Student: The target is a DUF2703 domain-containing protein from a Synergistaceae bacterium, possibly just one domain of it. What chemical problem does its surface pose?

Tutor: The site mixes greasy helical side chains with charges of both signs. A binder has to cover the nonpolar patches without stranding charged groups away from water or a partner. Every structure and outcome here is computed, with binding judged by a model's assessment of the interface and never measured.

Student: The target sequence is: MKDIIIRHYLFDQIQCEPTHQTGSTLKKLCAQMAPKLAKLDIRLVFQEAVMETPNADNIRMMNRVTFSCPEEGLPERDLDEILGLQVTYEPCRTCSDKAGFPVSCRTVMVEDQGYQALPSGLIADAMLRFSFTVLSGGQTCDSHSCGGCCEGCHGSR

The starting binder, our first parent, is: QERRRRRRRNKRKLRRYFMRRAREIAAMFLEIFQSLIRKRRRKKEPDEDEEEELREAFLELLEDYLDAAEKAEQ

Predicted complex (target, then binder):
């Protein structure tokens, strides 16, 4: 049984609507997919990474969602990195109201639309894509040691 | 009225995005499933019930993705 650790970064002091919605969606999808992934020898471990004091350096960590699998030597990767999506930081009224000062929220871009509360489809996509990496043994391919991930490489089986 | 048209356009864009991802996910399921079945058959006698259980798990996960993608359009 291999553990996929899913972390959701948040502040106790700033639990605003986009962060709350993302966390709620994460928990729901983890529960829904867990029994099927267990048949594939994967256990989902959901963790809240609670940060205590917001400041200019750590505020950008709020609402981060990451995946890791220590048993496969797969270090923590952001959801947006897994999906190949861009991140911007946009003014966020609801989180600013909760914080008591202006806050820019982590915004994941899909085409020309930004999402602060992560859509369930993005979370499910990242969960499955990271699970496939674990099932493939965590292997990656680079330009001159391509094995089964690109054609034209020589010297591989 | 303009906001309503913009919402519909954004929903269509998001749906198209998820349908493209669904095809990628299905292709990856097939590849991983075939790899796992080959490995199991090399190590021990084929077990049709185990192979069906694996196939069902992959299909159920694809279904879960499609459900999540549909809910994301709301």
């Amino acid at each position: 049984m291999k553990d996929i650790i899913i972390r959701h970064y948040l502040f106790d002091q700033i639990q605003c609507e986009p962060t709350h919605q993302t966390g709620s969606t994460l928990k729901k999808l983890c529960a829904q997919m867990a029994p099927k992934l267990a048949k594939l020898d994967i256990r989902l471990v959901f963790q809240e990474a609670v940060m205590e004091t917001p400041n200019a350096d750590n505020i950008r960590m709020m609402n981060r969602v990451t995946f890791s699998c220590p048993e496969e030597g797969l270090p923590e990767r952001d959801l947006d990195e897994i999906l190949g999506l861009q991140v911007t930081y946009e003014p966020c009224r609801t989180c600013s109201d909760k914080a008591g000062f202006p806050v820019s929220c982590r915004t994941v871009m899909v085409e020309d639309q930004g999402y602060q509360a992560l859509p369930s489809g993005l979370i499910a996509d990242a969960m499955l894509r990271f699970s496939f990496t674990v099932l493939s043994g965590g292997q990656t391919c680079d330009s001159h040691s391509c094995g089964g991930c690109c054609e034209g490489c020589h010297g591989s089986r | 009225q303009e906001r309503r048209r913009r919402r519909r356009r954004n929903k269509r864009k998001l749906r198209r995005y998820f349908m493209r991802r669904a095809r990628e996910i299905a292709a990856m399921f097939l590849e991983i499933f075939q790899s796992l079945i080959r490995k199991r058959r090399r190590k021990k006698e084929p077990d049709e019930d185990e192979e069906e259980e694996l196939r069902e798990a992959f299909l159920e996960l694809l279904e879960d993705y499609l459900d999540a993608a549909e809910k994301a359009e709301q």

What happens with the mutations E24Y and L61A?

Tutor: The calculation strongly disfavors this variant. In the parent, binder E24 forms a salt bridge with target R129, while L61 nestles among target M33, K36, L37 and L128. The variant has no reliably predicted pose, so its contacts are unknown. Alanine may leave a hollow where leucine sat, but either mutation could contribute.

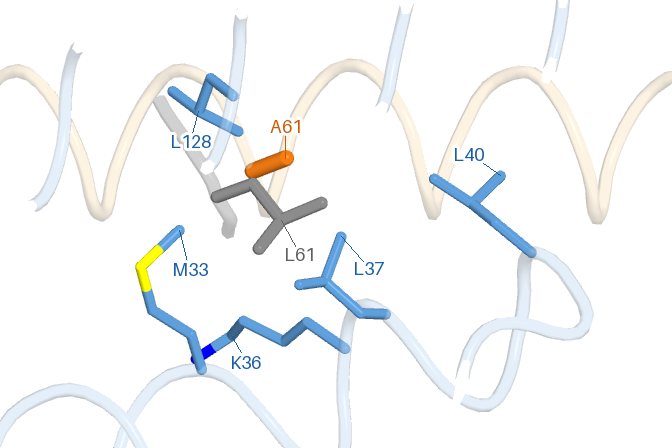
Binder L61A beside target M33, K36, L37, L40 and L128, with the old side chain gray, the new one orange and target residues blue. The close-ups each come from a single predicted structure, whose polar contacts are dashed; the text counts only contacts that most of the models share.

Student: What about L14V, M28Y and K71S?

Tutor: The calculation is indifferent, so the parent stays. On the binder's first helix, V14 touches target Q113 instead of Y115, and Y28 keeps methionine's contact with target F132 but loses R129. Position 71 only grazes target S120 either way. Binder N10 also loses its hydrogen bond to Q113, suggesting some tolerance at this edge.

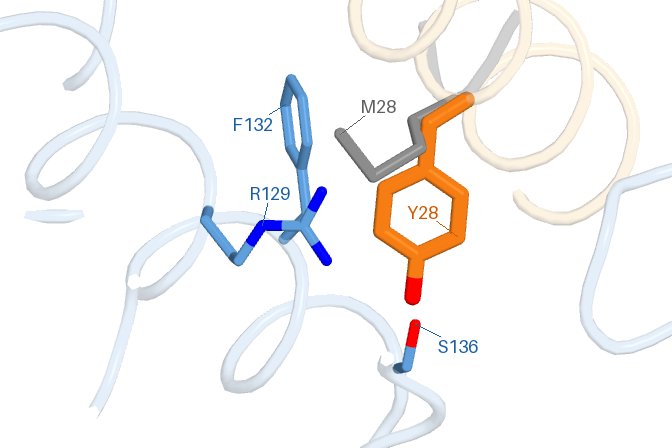
Binder M28Y near target R129, F132 and S136.

Student: And F18Y with K71A?

Tutor: This pair is neither favored nor disfavored. Binder F18 lies against target G121 and L122, and tyrosine keeps only the G121 contact. A71, like the lysine, hardly reaches target S120.

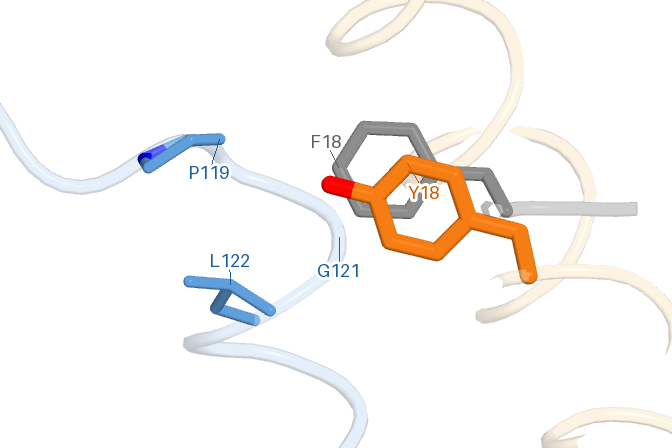
Binder F18Y near target P119, G121 and L122.

Student: How do R20K, E24K and D67E fare?

Tutor: The prediction is essentially unchanged. Binder R20 and E24 give up their salt bridges to target E111 and R129, and neither lysine finds a lasting partner. The longer E67 gains a hydrogen bond to target Q32. Either those bridges are worth little, as is common for exposed pairs, or gains mask their loss.

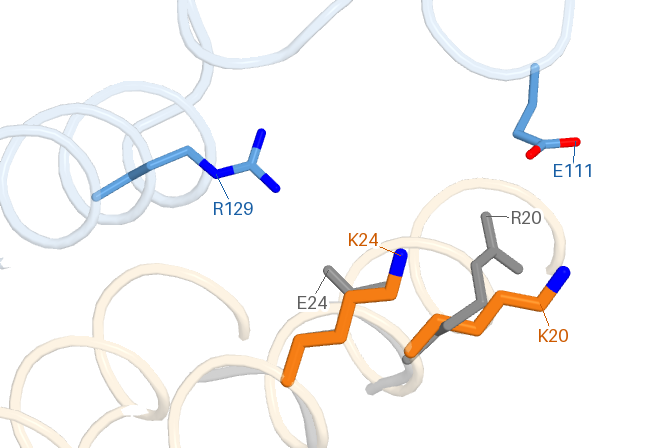
Binder E24K and R20K with target E111 and R129.

Student: Suppose we make K13T, R21F and K71N.

Tutor: That combination is heavily disfavored. Binder K13 trades its salt bridge with target D112 for threonine contacts with V110, E111 and Q113. Binder R21 pairs with target D125, whereas F21 merely brushes R129, and N71 stays marginal. Depriving D125 of a polar partner is a plausible cost, though no mutation is isolated.

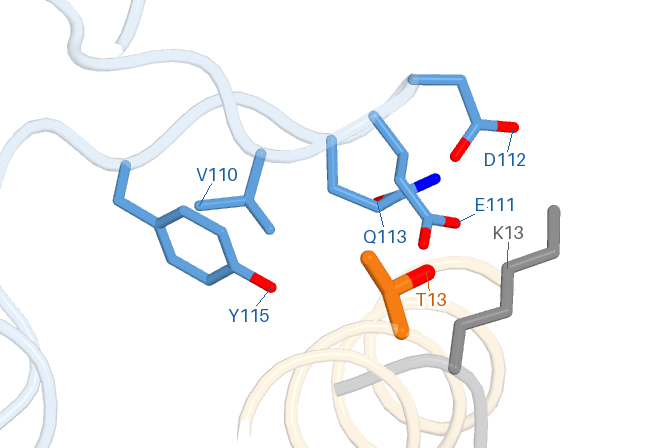
Binder K13T beside target V110, E111, D112, Q113 and Y115.

Student: What comes of R21Q and F29W?

Tutor: They come out level with the parent. Binder Q21 loses the D125 salt bridge but hydrogen bonds to target R129, replacing a close approach of like charges. Binder F29 touches target L128 and F132; the larger tryptophan reaches L40, L128, S131 and L135 and hydrogen bonds to the L128 backbone. Binder F58, however, loses target L40 and L135, so the rings may be competing for space.

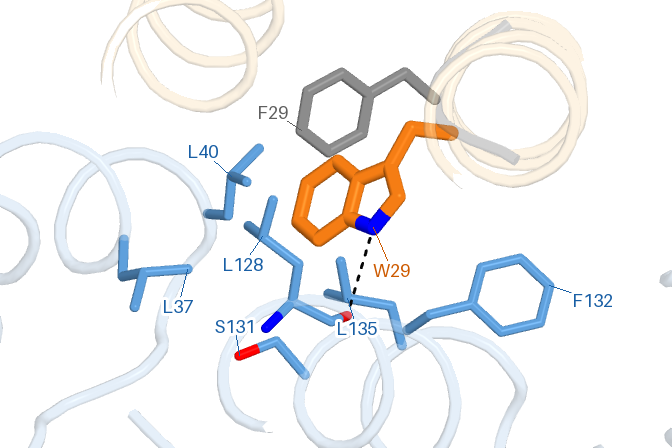
Binder F29W among target L37, L40, L128, S131, F132 and L135.

Student: Take R20I, F58Y and D64Q.

Tutor: These are disfavored by a wide margin. Binder I20 cannot pair with target E111, though losing that bridge was tolerated earlier. On the second helix, Y58 loses phenylalanine's packing against target L40 and L135, perhaps because a hydroxyl suits that greasy patch poorly. Q64 retains the hydrogen bond to target Q32 but lacks the charge to bridge to K36. The second helix is the likelier source of trouble.

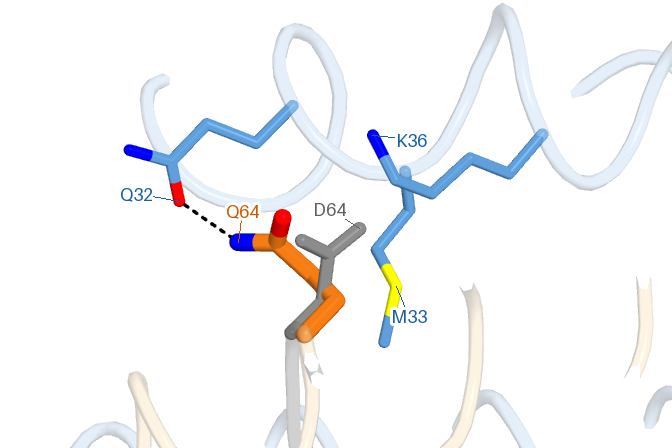
Binder D64Q near target Q32, M33 and K36.

Student: And if the mutations are I32T and L61N?

Tutor: The variant is sharply disfavored by the calculation. Binder T32 keeps target L135 but loses S136. N61 hydrogen bonds to the backbone of target K36 but loses M33, and binder D64 comes away from target Q32. Both mutations put polar groups against nonpolar surface, where I infer that shedding water costs more than a new hydrogen bond repays.

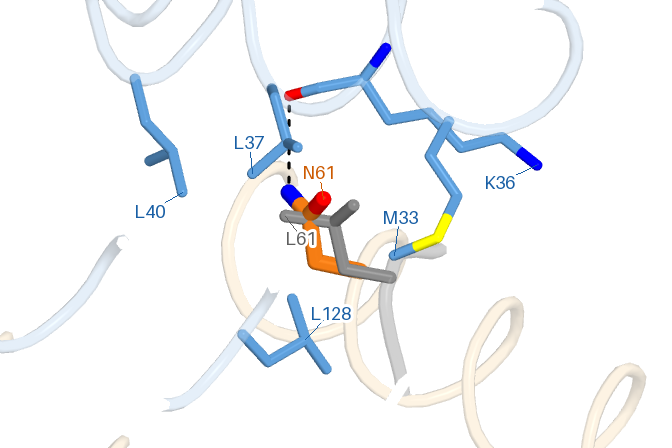
Binder L61N among target M33, K36, L37, L40 and L128.

Student: How about I25L, A57T and Y65F?

Tutor: The calculation favors this variant, and it becomes the parent. Binder L25 keeps isoleucine's contacts with target D125, L128 and F132. T57 extends alanine's contact with target K39 to K36 and L40. F65 stays against target A124 and D125 but leaves L128. Elsewhere, binder F58 gains target F132, while binder E60 loses its bridge to target K39. Fuller packing and one less hydroxyl to bury may help, but the credit belongs to the set.

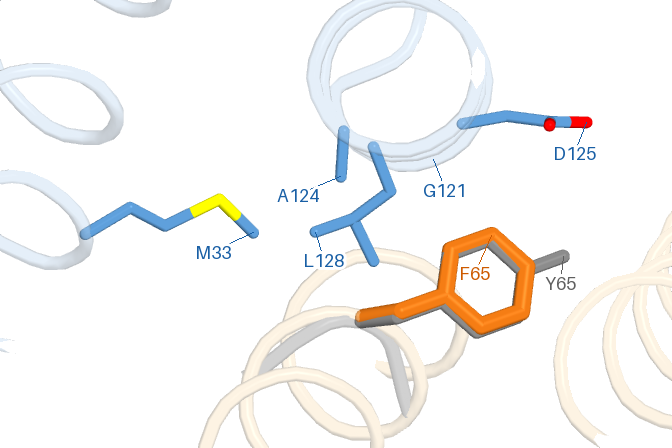
Binder Y65F near target M33, G121, A124, D125 and L128.

Student: From that parent, what do L61M, D64G and A69S do?

Tutor: They are disfavored, so the parent stands. Binder M61 keeps leucine's contacts and adds target L40, while S69, like alanine, only skims target G121. G64 gives up the hydrogen bond to target Q32 and the salt bridge to K36. That loss, along with glycine's tendency to loosen helices, is the likeliest explanation, although methionine is not cleared.

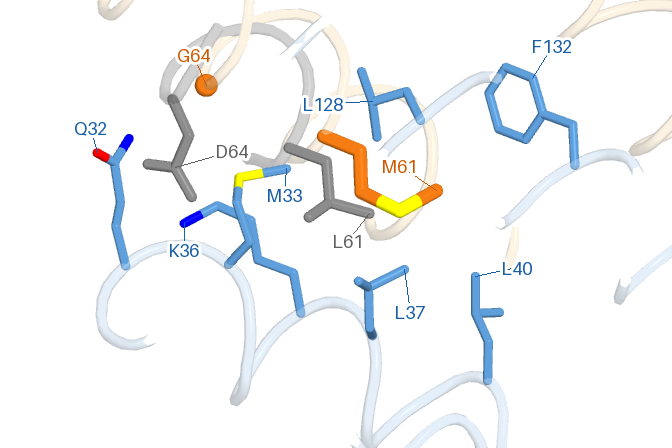
Binder L61M and D64G with target Q32, M33, K36, L37, L40, L128 and F132.

Student: What about R21Q with F29A?

Tutor: This pair is favored by the calculation and is carried forward. Binder Q21 hydrogen bonds to target D125 in place of arginine's salt bridge, with no positive charge beside target R129. Binder F29 scarcely touches target F132 in the parent, yet the smaller alanine sits against it, and binder L25 gains R129. Less bulk may let the helix settle. R21Q brought no net gain alongside F29W on the earlier parent, so its effect may depend on its neighbors.

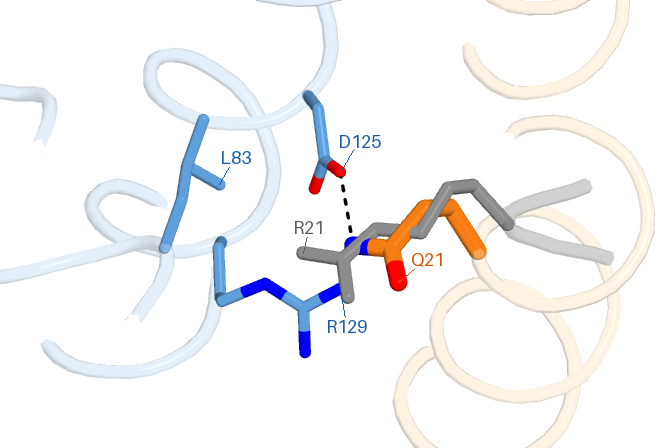
Binder R21Q near target L83, D125 and R129.

Student: Next, L14K, I32V and P46G?

Tutor: The calculation has no preference. Binder position 14 only grazes the target strand around Y115, before and after, and loop position 46 makes no lasting contact. V32 preserves isoleucine's packing on target F132 and L135, so a smaller nonpolar side chain seems adequate.

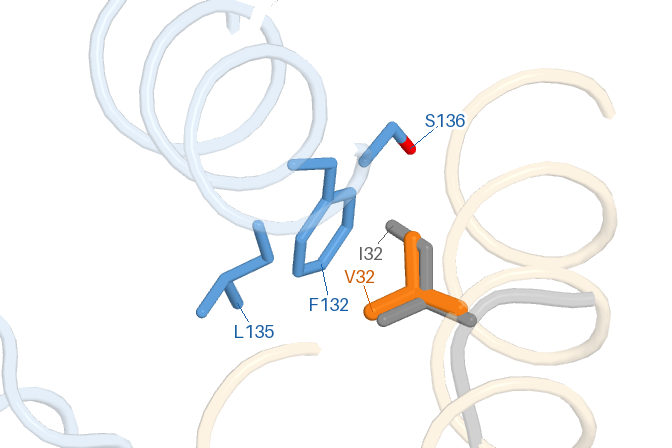
Binder I32V beside target F132, L135 and S136.

Student: And I32V paired with A72S?

Tutor: Again the result matches the parent. Binder V32 holds the same contacts. Near the end of the second helix, S72 keeps alanine's contact with target P119 and adds hydrogen bonds to S120 and the backbone of S120 and G121. These may simply replace bonds to water.

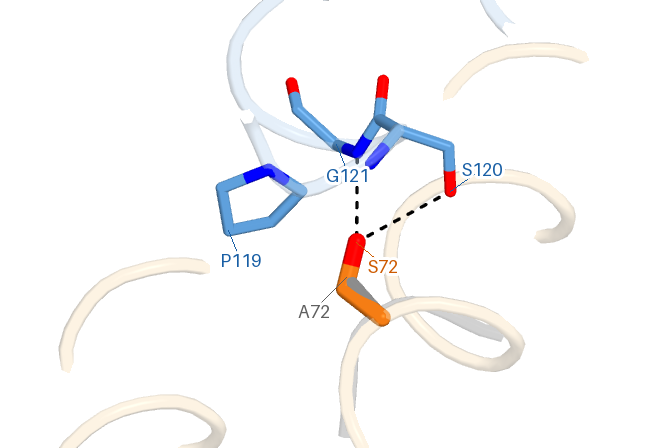
Binder A72S beside target P119, S120 and G121.

Student: What follows from K13Q and F18Y?

Tutor: There is no appreciable shift. Binder Q13 loses the salt bridge to target D112, while Y18 keeps both G121 and L122. That bridge looks dispensable, which points more toward R21F in the earlier variant containing K13T.

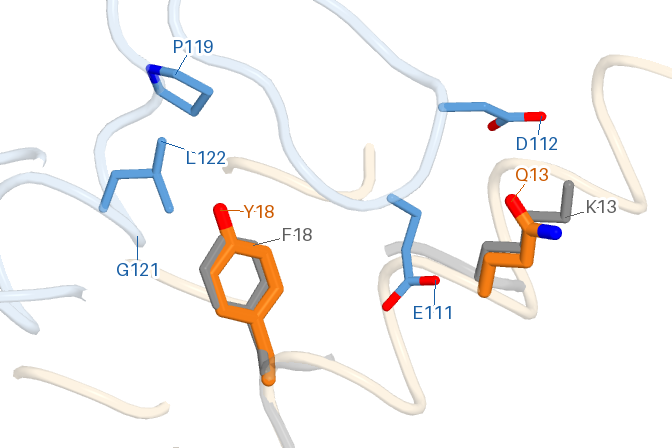
Binder F18Y and K13Q with target E111, D112, P119, G121 and L122.

Student: And F18Y with K39R on the binder?

Tutor: Neither this variant nor the parent is favored over the other. Binder Y18 again rests on target G121 and L122, and binder position 39 has no stable target contact as lysine or arginine.

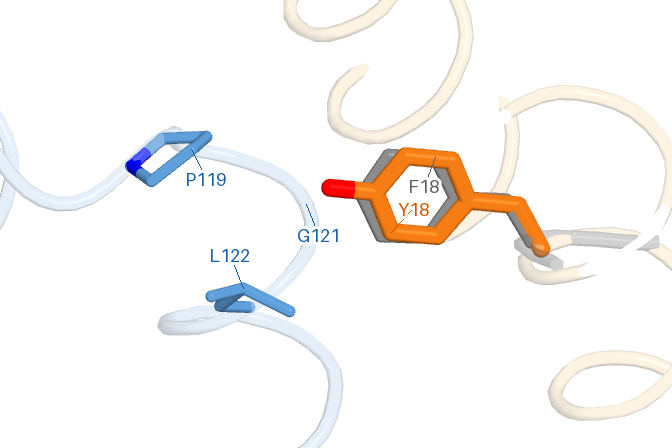
Binder F18Y alongside target P119, G121 and L122.

Student: How do F58L and A72S fare?

Tutor: The calculation treats them as neutral. Binder L58 keeps target F132 but loses L40 and L135, while S72 makes the same hydrogen bonds as before. Since leucine also loses those contacts, lost packing alone seems unlikely to explain the earlier variant containing F58Y; the hydroxyl or the accompanying mutations may matter more.

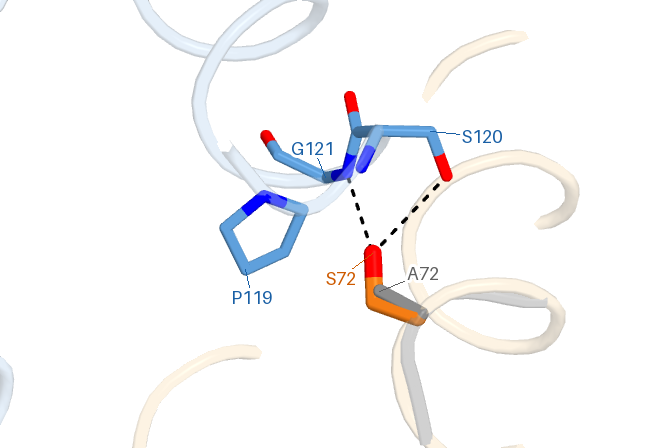
Binder A72S with target P119, S120 and G121.

Student: Which design is best overall?

Tutor: The current parent, carrying R21Q, I25L, F29A, A57T and Y65F. It is favored over the start, and its interface is confidently predicted.

Its sequence is: QERRRRRRRNKRKLRRYFMRQARELAAMALEIFQSLIRKRRRKKEPDEDEEEELRETFLELLEDFLDAAEKAEQ

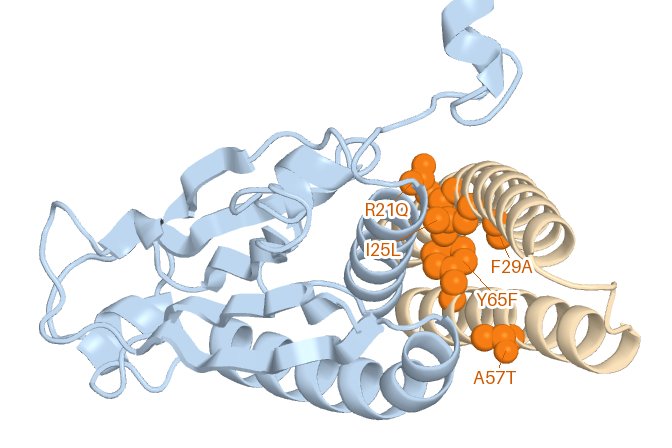
The whole final complex, with the target pale blue, the binder pale orange and side chains that differ from the start as orange spheres.

Student: So what does this target want from a binder?

Tutor: The predictions favor a nonpolar core, with binder L25, M28, I32 and F58 around target F132, and L61 against target M33, L37 and L128. They favor a small residue at binder position 29, threonine at 57 and phenylalanine at 65, though each arrived with other mutations. On the polar side, they favor a neutral hydrogen bonder at binder position 21, beside target D125 and R129, and aspartate at 64 for target Q32 and K36.

The outer salt bridges from binder positions 13, 20 and 24 appear negotiable, and extra hydrogen bonds at 72 bring no predicted gain. The disfavored combinations suggest avoiding a tiny or polar residue at 61, hydroxyls at 32 or 58, an aromatic ring at 21 and loss of the charge at 64.